A methionine on one of the target's helices offers a long, flexible, nonpolar side chain to any binder that approaches this site. Around it lie leucine and isoleucine side chains, along with several acidic residues and a lysine. The target is an archaeal protein annotated as a hybrid sensory kinase in a two-component regulatory system with RcsB and YojN, and the sequence may be just one domain of it.

Target sequence: MLAGLDLNILLAEDNPINRKIALIALKKLGLKADTAENGQEVLVAMEEHHYDLVLMDIQMPEMDGIEATKNIRKRWSRGPKIIVITSIEAEMCRDLCYDAGADDYLNKPVKTDELGAAIERNMCDIGLHSAANAQALYV

The binder is a nanobody (VHH), numbered sequentially along its chain rather than by an antibody scheme.

Starting design: EVQLVESGGGLVQPGGSLRLSCAASGGTFGTLAMGWFRQAPGKEREFVAAIFSGSGDTAYADSVKGRFTISADNSKNTAYLQMNSLKPEDTAVYYCAKLTYNGGYDWGQGTLVTVSS

All structures and binding changes here are computed, and none is measured.

In the starting model, the binder's Phe47, Ala50, Phe52, Ala59 and Leu99 gather around that methionine, target Met92. Binder Asp57 and Lys65 form salt bridges with target Lys70 and Asp95, while CDR1 and CDR3 reach target Gln59. Mutations always refer to the binder, and each variant is built on the running best and compared with it.

## Variant 1: F52A and D57V

A quick pass on F52A with D57V predicts a large gain in binding. Both sit in CDR2. Phe52 lies against target Ile66, Met92 and Leu96, whereas Ala52 keeps only Leu96. Asp57 gives up its salt bridge to target Lys70, and the valine replacing it nestles among Ile66, Lys70, Asp99 and Ala100.

The whole pose shifts. Binder Ala33 and Phe37 now meet Met92 and Ala50 reaches Leu96, while Leu32 and Thr100 let go of target Gln59 and Ala59 leaves Met92. Removing the ring may let the nanobody reseat with valine in a largely nonpolar patch, though neither mutation can take the credit alone. The pair becomes the running best.

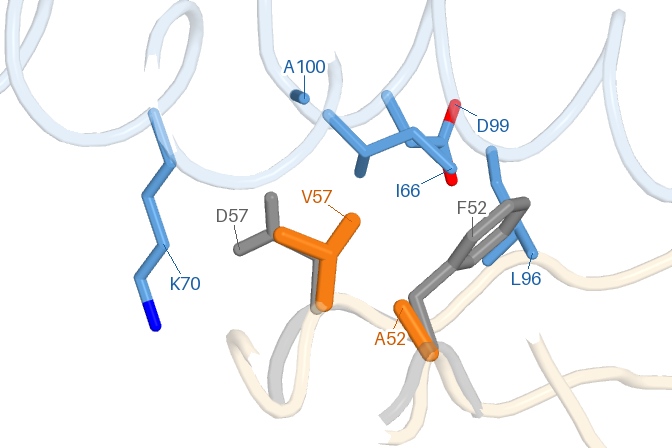
D57V and F52A near target Ile66, Lys70, Leu96, Asp99 and Ala100, with the old binder laid onto the new pose, old side chains gray, new ones orange and target residues blue. Throughout, dashed lines are the polar contacts of just the one model drawn; the text goes by what most predictions agree on, which may be fewer bonds.

## Variant 2: L99V

The L99V variant is predicted to bind the target far worse. Leu99 in CDR3 rests on target Met92 and Cys93, and valine still touches both. Elsewhere, binder Ala33 loses Met92, Ala52 trades Leu96 for Ile66, and Tyr101 moves from target Gln59 to a hydrogen bond with Asp64. Valine is shorter and branches next to the backbone, so it may fill this space less well, even with the same neighbors. Leu99 stays.

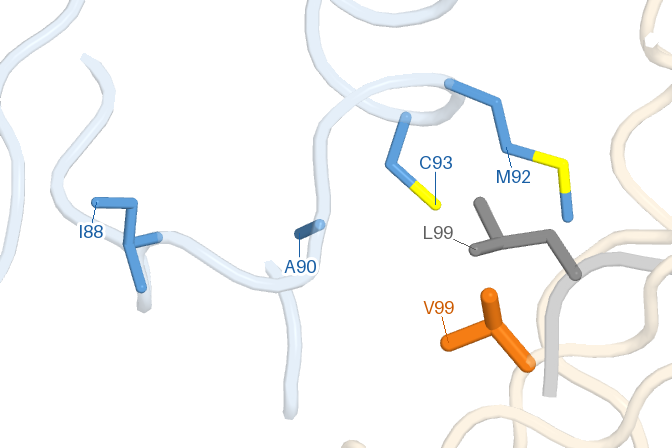
L99V beside target Ile88, Ala90, Met92 and Cys93.

## Variant 3: G54N

With G54N engineered in, the target is expected to find this binder a tighter partner. Gly54 in CDR2 only grazes target Glu67, while asparagine reaches Asp64 and forms a hydrogen bond. Binder Leu32 moves from Asp64 onto Ile66 and Cys93, and Ala52 exchanges Leu96 for Ile66. A neutral amide is a good donor for a carboxylate, and that bond, together with more nonpolar surroundings for Leu32, plausibly explains the gain. G54N joins the running best.

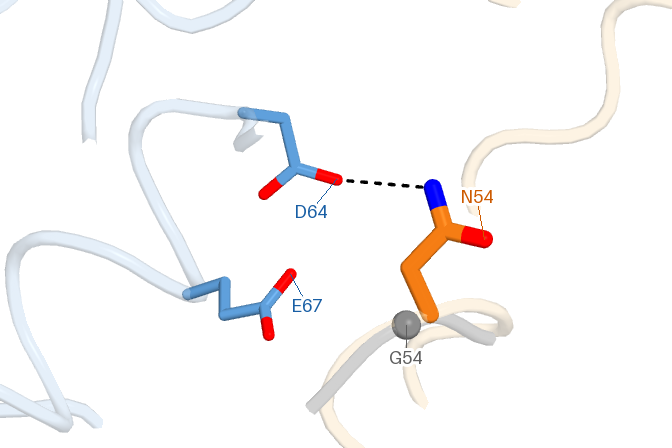
G54N beside target Asp64 and Glu67.

## Variant 4: A52P and N54D

The model classes A52P with N54D as strongly affinity-reducing. In the running best, Ala52 touches target Ile66 and Asn54 bonds to Asp64. The variant has no reliable pose, so its contacts cannot be read. Aspartate would put a negative charge beside Asp64 and Glu67, and proline could distort the CDR2 backbone. Either might be responsible, and neither is kept.

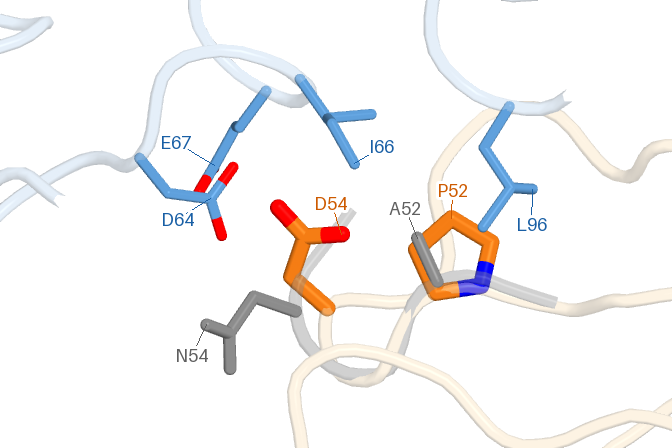
N54D and A52P near target Asp64, Ile66, Glu67 and Leu96, with the variant laid onto the earlier design's pose.

## Variant 5: T100D and N102S

If T100D and N102S are introduced, the computed verdict for binding is improvement. Position 100 in CDR3 has no lasting contact with the target as either threonine or aspartate. Asn102 brushes target Gln59, and serine makes no persistent contact. Elsewhere, binder Ala52 regains Leu96 and Ala33 eases away from Met92. These contacts do not explain the gain, which might arise from the shape of the loop. Both mutations are carried forward.

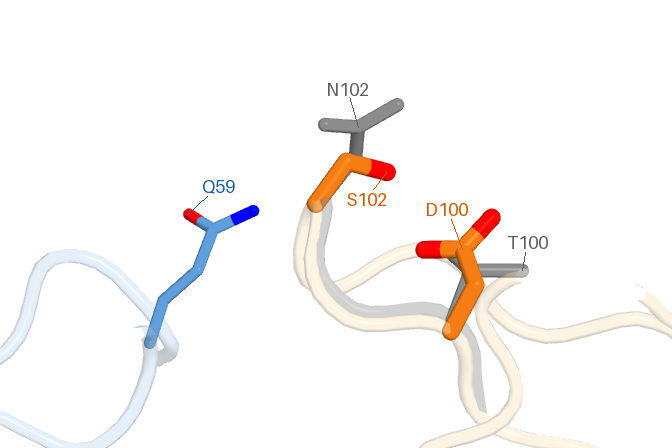
N102S and T100D, shown with target Gln59.

## Variant 6: F29Y and A33M

In the model, F29Y with A33M seems to hurt binding badly. Position 29 in CDR1 stays off the target with either ring. Ala33 sits at the fringe of target Met92 and Leu96, and methionine presses on both and on Cys93, while binder Ala52 loses Leu96. The longer side chain may crowd the interface, though this pair cannot separate that from an indirect effect of Tyr29. Both are dropped.

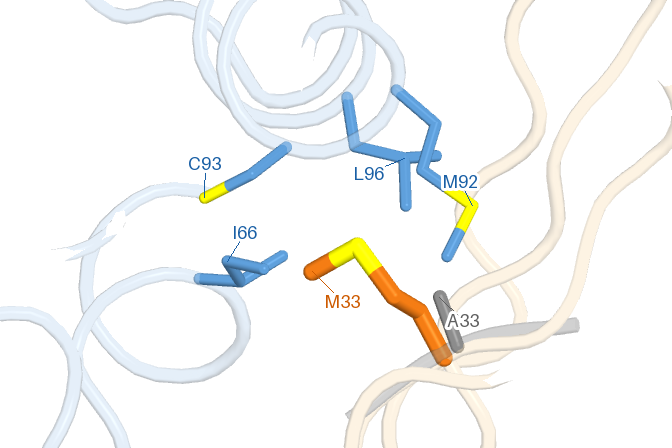
A33M among target Ile66, Met92, Cys93 and Leu96.

## Variant 7: S55F and Y101I

The variant carrying S55F and Y101I is predicted to bind far worse. Ser55 in CDR2 lies against target Glu67 and hydrogen bonds through its backbone to Lys70. Tyr101 in CDR3 rests on target Gln59 and Asp64 and donates a hydrogen bond to the latter. After the swaps, the model cannot place the binder with confidence. Both put purely nonpolar side chains against polar surface, a possible cause that cannot be assigned to either one. The running best is unchanged.

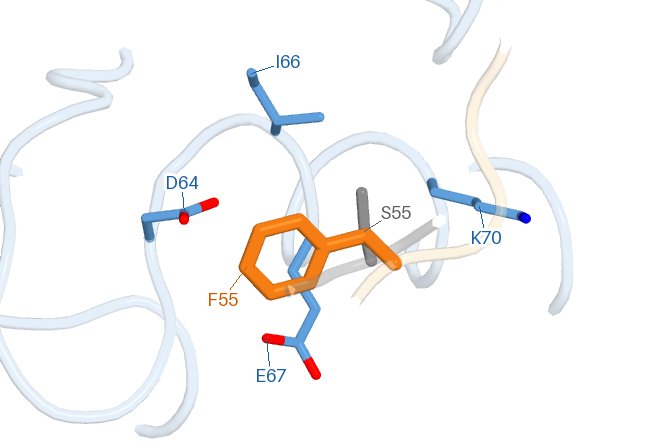
S55F near target Asp64, Ile66, Glu67 and Lys70.

## Variant 8: Y101F and G103E

With Y101F and G103E, the binder is expected to be a looser partner. Phe101 still lies on target Gln59 and Asp64 and adds a backbone hydrogen bond to Gln59, but it has no hydroxyl to offer Asp64. Gly103 skims target Ile88 and Ala90, whereas glutamate bonds to Ser87. Binder Tyr105 also gains a bond to the backbone of target Glu91. The new bonds bring no net benefit, perhaps because the lost one matters more or because CDR3 needs glycine's flexibility. Neither mutation is kept.

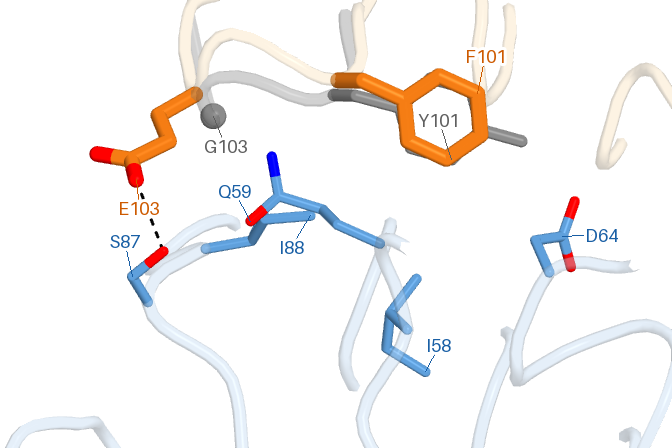
Y101F and G103E near target Ile58, Gln59, Asp64, Ser87 and Ile88.

## Variant 9: A33M

On its own, A33M is classed by the model as strongly affinity-reducing. Methionine again turns a glancing approach to target Met92 and Leu96 into close contact with them and with Cys93. It is therefore enough to cause a large predicted loss without F29Y. The likely reading is that this space suits a small side chain, and that added contact here amounts to crowding. Ala33 stays.

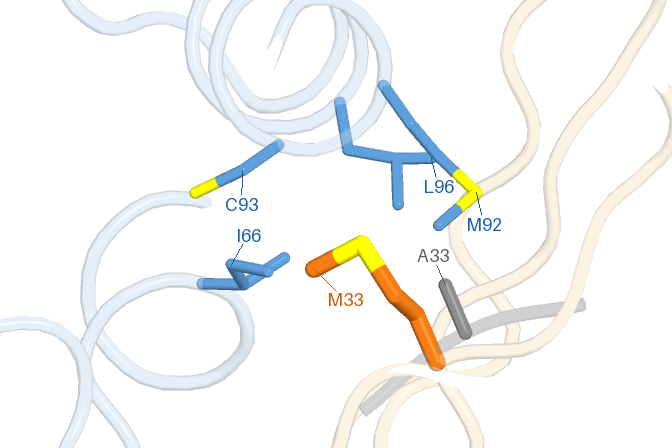
A33M, as a single mutation, beside target Ile66, Met92, Cys93 and Leu96.

## Variant 10: L99V

If L99V is introduced into the present running best, the predicted verdict is severe impairment. Leu99 now touches target Ala90, Met92 and Cys93, and valine keeps the last two while exchanging Ala90 for Ile88. The result matches variant 2 in a different background, which suggests that leucine's reach and shape matter beyond simply being hydrophobic. Leucine is retained.

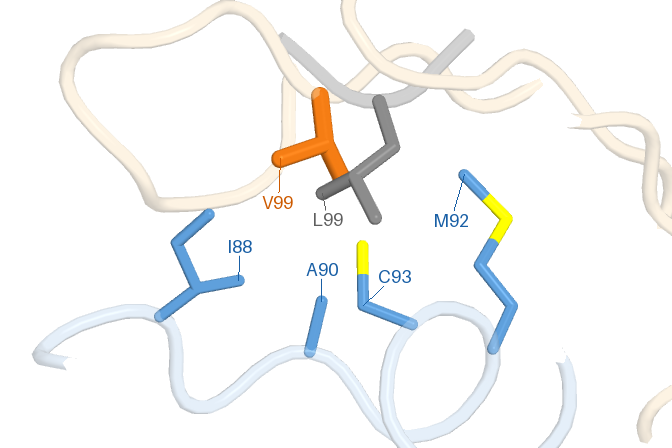
L99V in the updated binder, with target Ile88, Ala90, Met92 and Cys93.

## Variant 11: S55N and Y101H

A quick look at S55N with Y101H points to much weaker predicted binding. The mutations replace the serine next to target Glu67 and Lys70 and the tyrosine that bonds to Asp64, and no trustworthy pose emerges. Both new side chains can hydrogen bond, so polarity alone does not appear to satisfy these positions together. Asparagine is larger than serine and histidine is shorter than tyrosine, and either mismatch could matter. The pair is set aside.

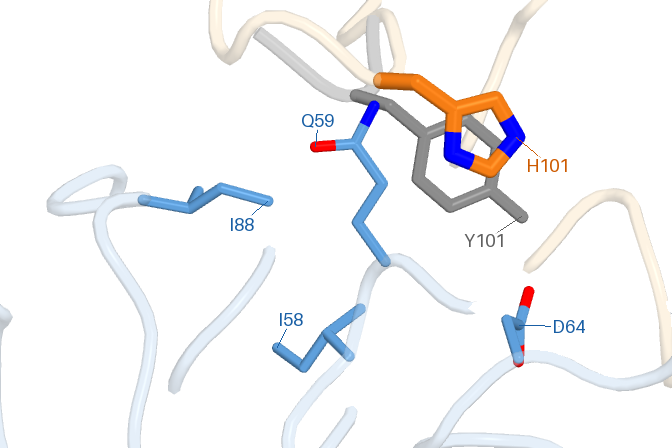
Y101H near target Ile58, Gln59, Asp64 and Ile88, with the variant laid onto the earlier design's pose.

## Variant 12: S55Q

The S55Q variant is modelled as binding far worse. Serine fits against target Glu67 with its backbone bonded to Lys70, but with glutamine the model settles on no convincing arrangement. This shows that a change at position 55 can be enough to unsettle the predicted complex. Glutamine could in principle bond to either charged neighbor, so its size is the more likely difficulty. Ser55 stays.

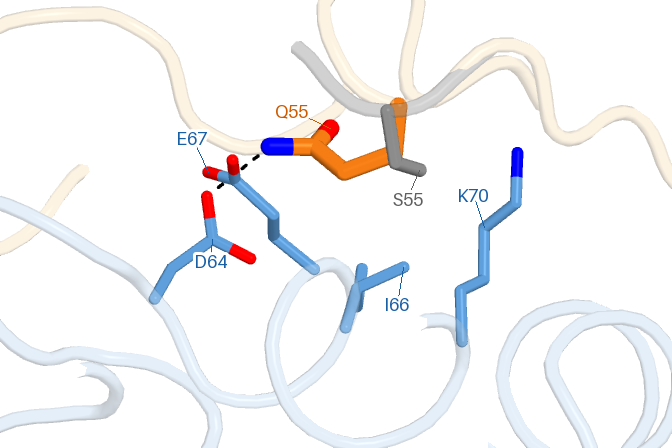
S55Q near target Asp64, Ile66, Glu67 and Lys70.

## Variant 13: S55H

Given S55H, the target is expected to find the binder a much looser partner. Once more, serine's fit against target Glu67 and Lys70 gives way to an uncertain pose. Phenylalanine, asparagine, glutamine and histidine differ in chemistry, but all are larger than serine, and every variant containing one fares poorly. Only the last two are tested alone, yet all fit the idea that this turn has little spare room. The mutation is dropped.

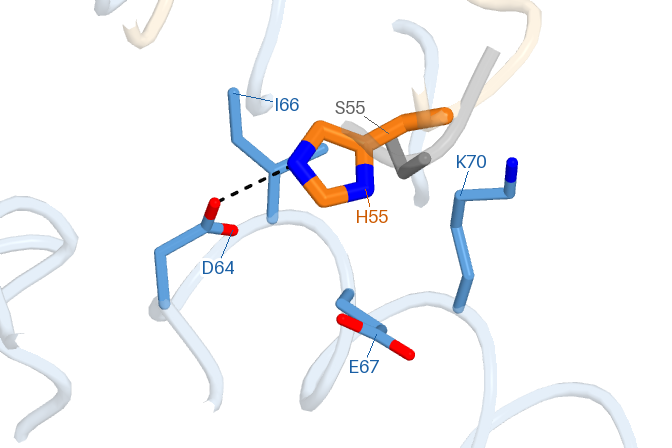
S55H near target Asp64, Ile66, Glu67 and Lys70.

## Variant 14: A52M

The prediction puts A52M in the strongly affinity-reducing class. Ala52 touches target Leu96, and methionine leaves the binder without a dependable pose. Its nonpolar chemistry should suit that neighbor, so bulk is the likelier problem. The starting design accommodates phenylalanine here, but in a different pose and with Asp57. The reseated binder seems to lack that room, and Ala52 stays.

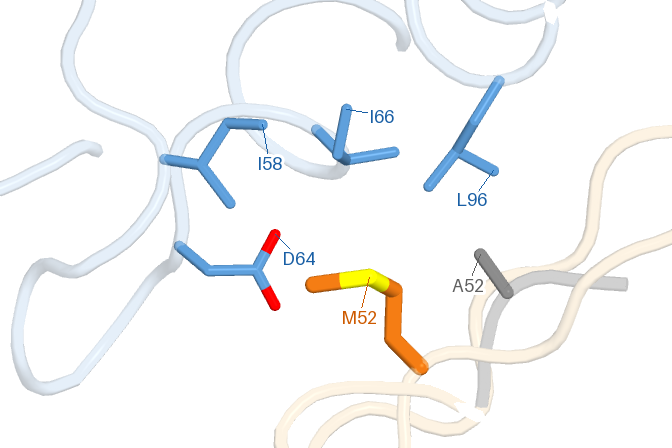
A52M near target Ile58, Asp64, Ile66 and Leu96.

## Variant 15: V57S

If V57S is introduced, the computed verdict is a large impairment. Val57 sits snugly among target Ile66, Lys70, Leu96, Asp99 and Ala100, while serine makes only faint contact with the same residues. Despite the charged neighbors, this patch seems to reward nonpolar packing, which can include the hydrocarbon stem of the lysine. That also fits variant 1, where valine replaces an aspartate. Val57 is kept.

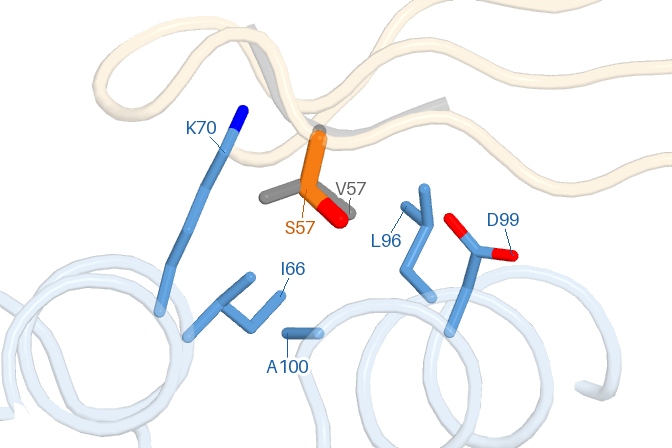
V57S among target Ile66, Lys70, Leu96, Asp99 and Ala100.

## Variant 16: Y105I

A quick pass on Y105I suggests that it hurts predicted binding. Tyr105 in CDR3 covers target Ala90 and Met92 and hydrogen bonds to the Met92 backbone. Isoleucine retains only the Ala90 contact. It lacks both the ring's reach and the hydroxyl, and either loss could account for the decline. Tyr105 stays.

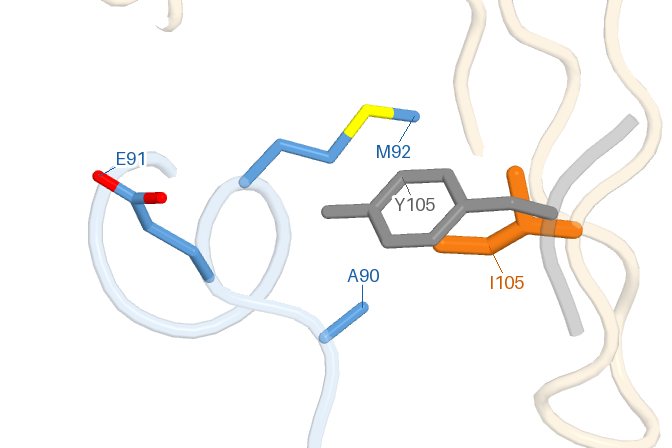
Y105I beside target Ala90, Glu91 and Met92.

## Variant 17: Y101S

The Y101S variant is predicted to bind the target worse. Serine loses the tyrosine's packing on target Gln59 and Asp64 along with its hydrogen bond to Asp64. A backbone bond to Gln59 appears, and binder Ala33 touches Met92 again, but these do not make up the difference. As in variant 8, the pose survives while the bond to Asp64 goes, suggesting that a hydroxyl helps here when a ring holds it far enough out. Tyr101 is retained.

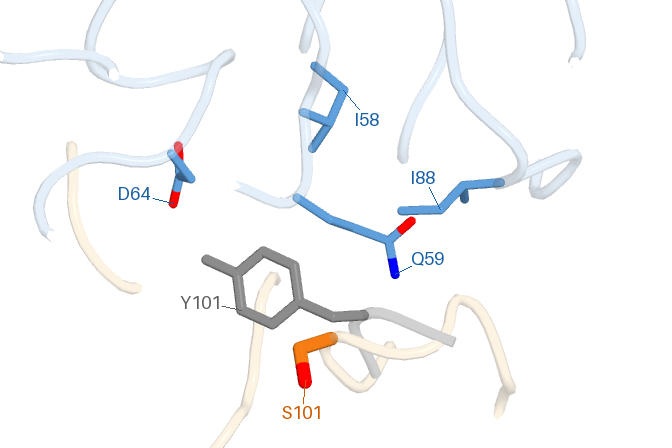
Y101S near target Ile58, Gln59, Asp64 and Ile88.

## The final design

The best design overall is variant 5, which carries F52A, G54N, D57V, T100D and N102S. Its modelled interface is confident, and its predicted binding is far better than that of the starting design.

Final sequence: EVQLVESGGGLVQPGGSLRLSCAASGGTFGTLAMGWFRQAPGKEREFVAAIASNSGVTAYADSVKGRFTISADNSKNTAYLQMNSLKPEDTAVYYCAKLDYSGGYDWGQGTLVTVSS

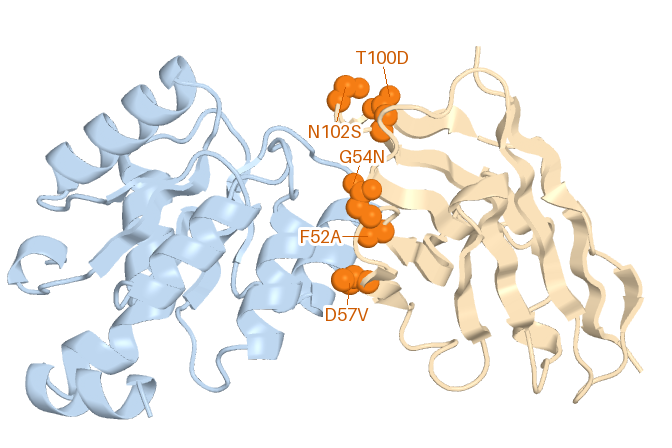
The whole final complex, with the target pale blue, the binder pale orange and the side chains that differ from the start as orange spheres.

## What this target wants

The predictions favor close nonpolar packing around target Met92 and Leu96. Binder Leu99 and Tyr105 meet the Met92 side, and Val57 fills the patch between target Ile66, Leu96 and Ala100. Binder Leu32, Phe47, Ala50 and Ala59 complete this surface, though they are never varied. Replacing Leu99 with valine or Val57 with serine carries a large predicted cost.

At the polar edge, the models favor neutral hydrogen bond donors: binder Asn54 and Tyr101 for target Asp64, and Tyr105 for the Met92 backbone. Asp100 and Ser102 are favored as a pair, for reasons the contacts leave open.

The predictions also favor keeping binder positions 33, 52 and 55 small, as alanine, alanine and serine. They argue against adding bulk there, even when it adds contacts, against giving up either interface tyrosine, and, less certainly, against proline at 52 or a negative charge at 54.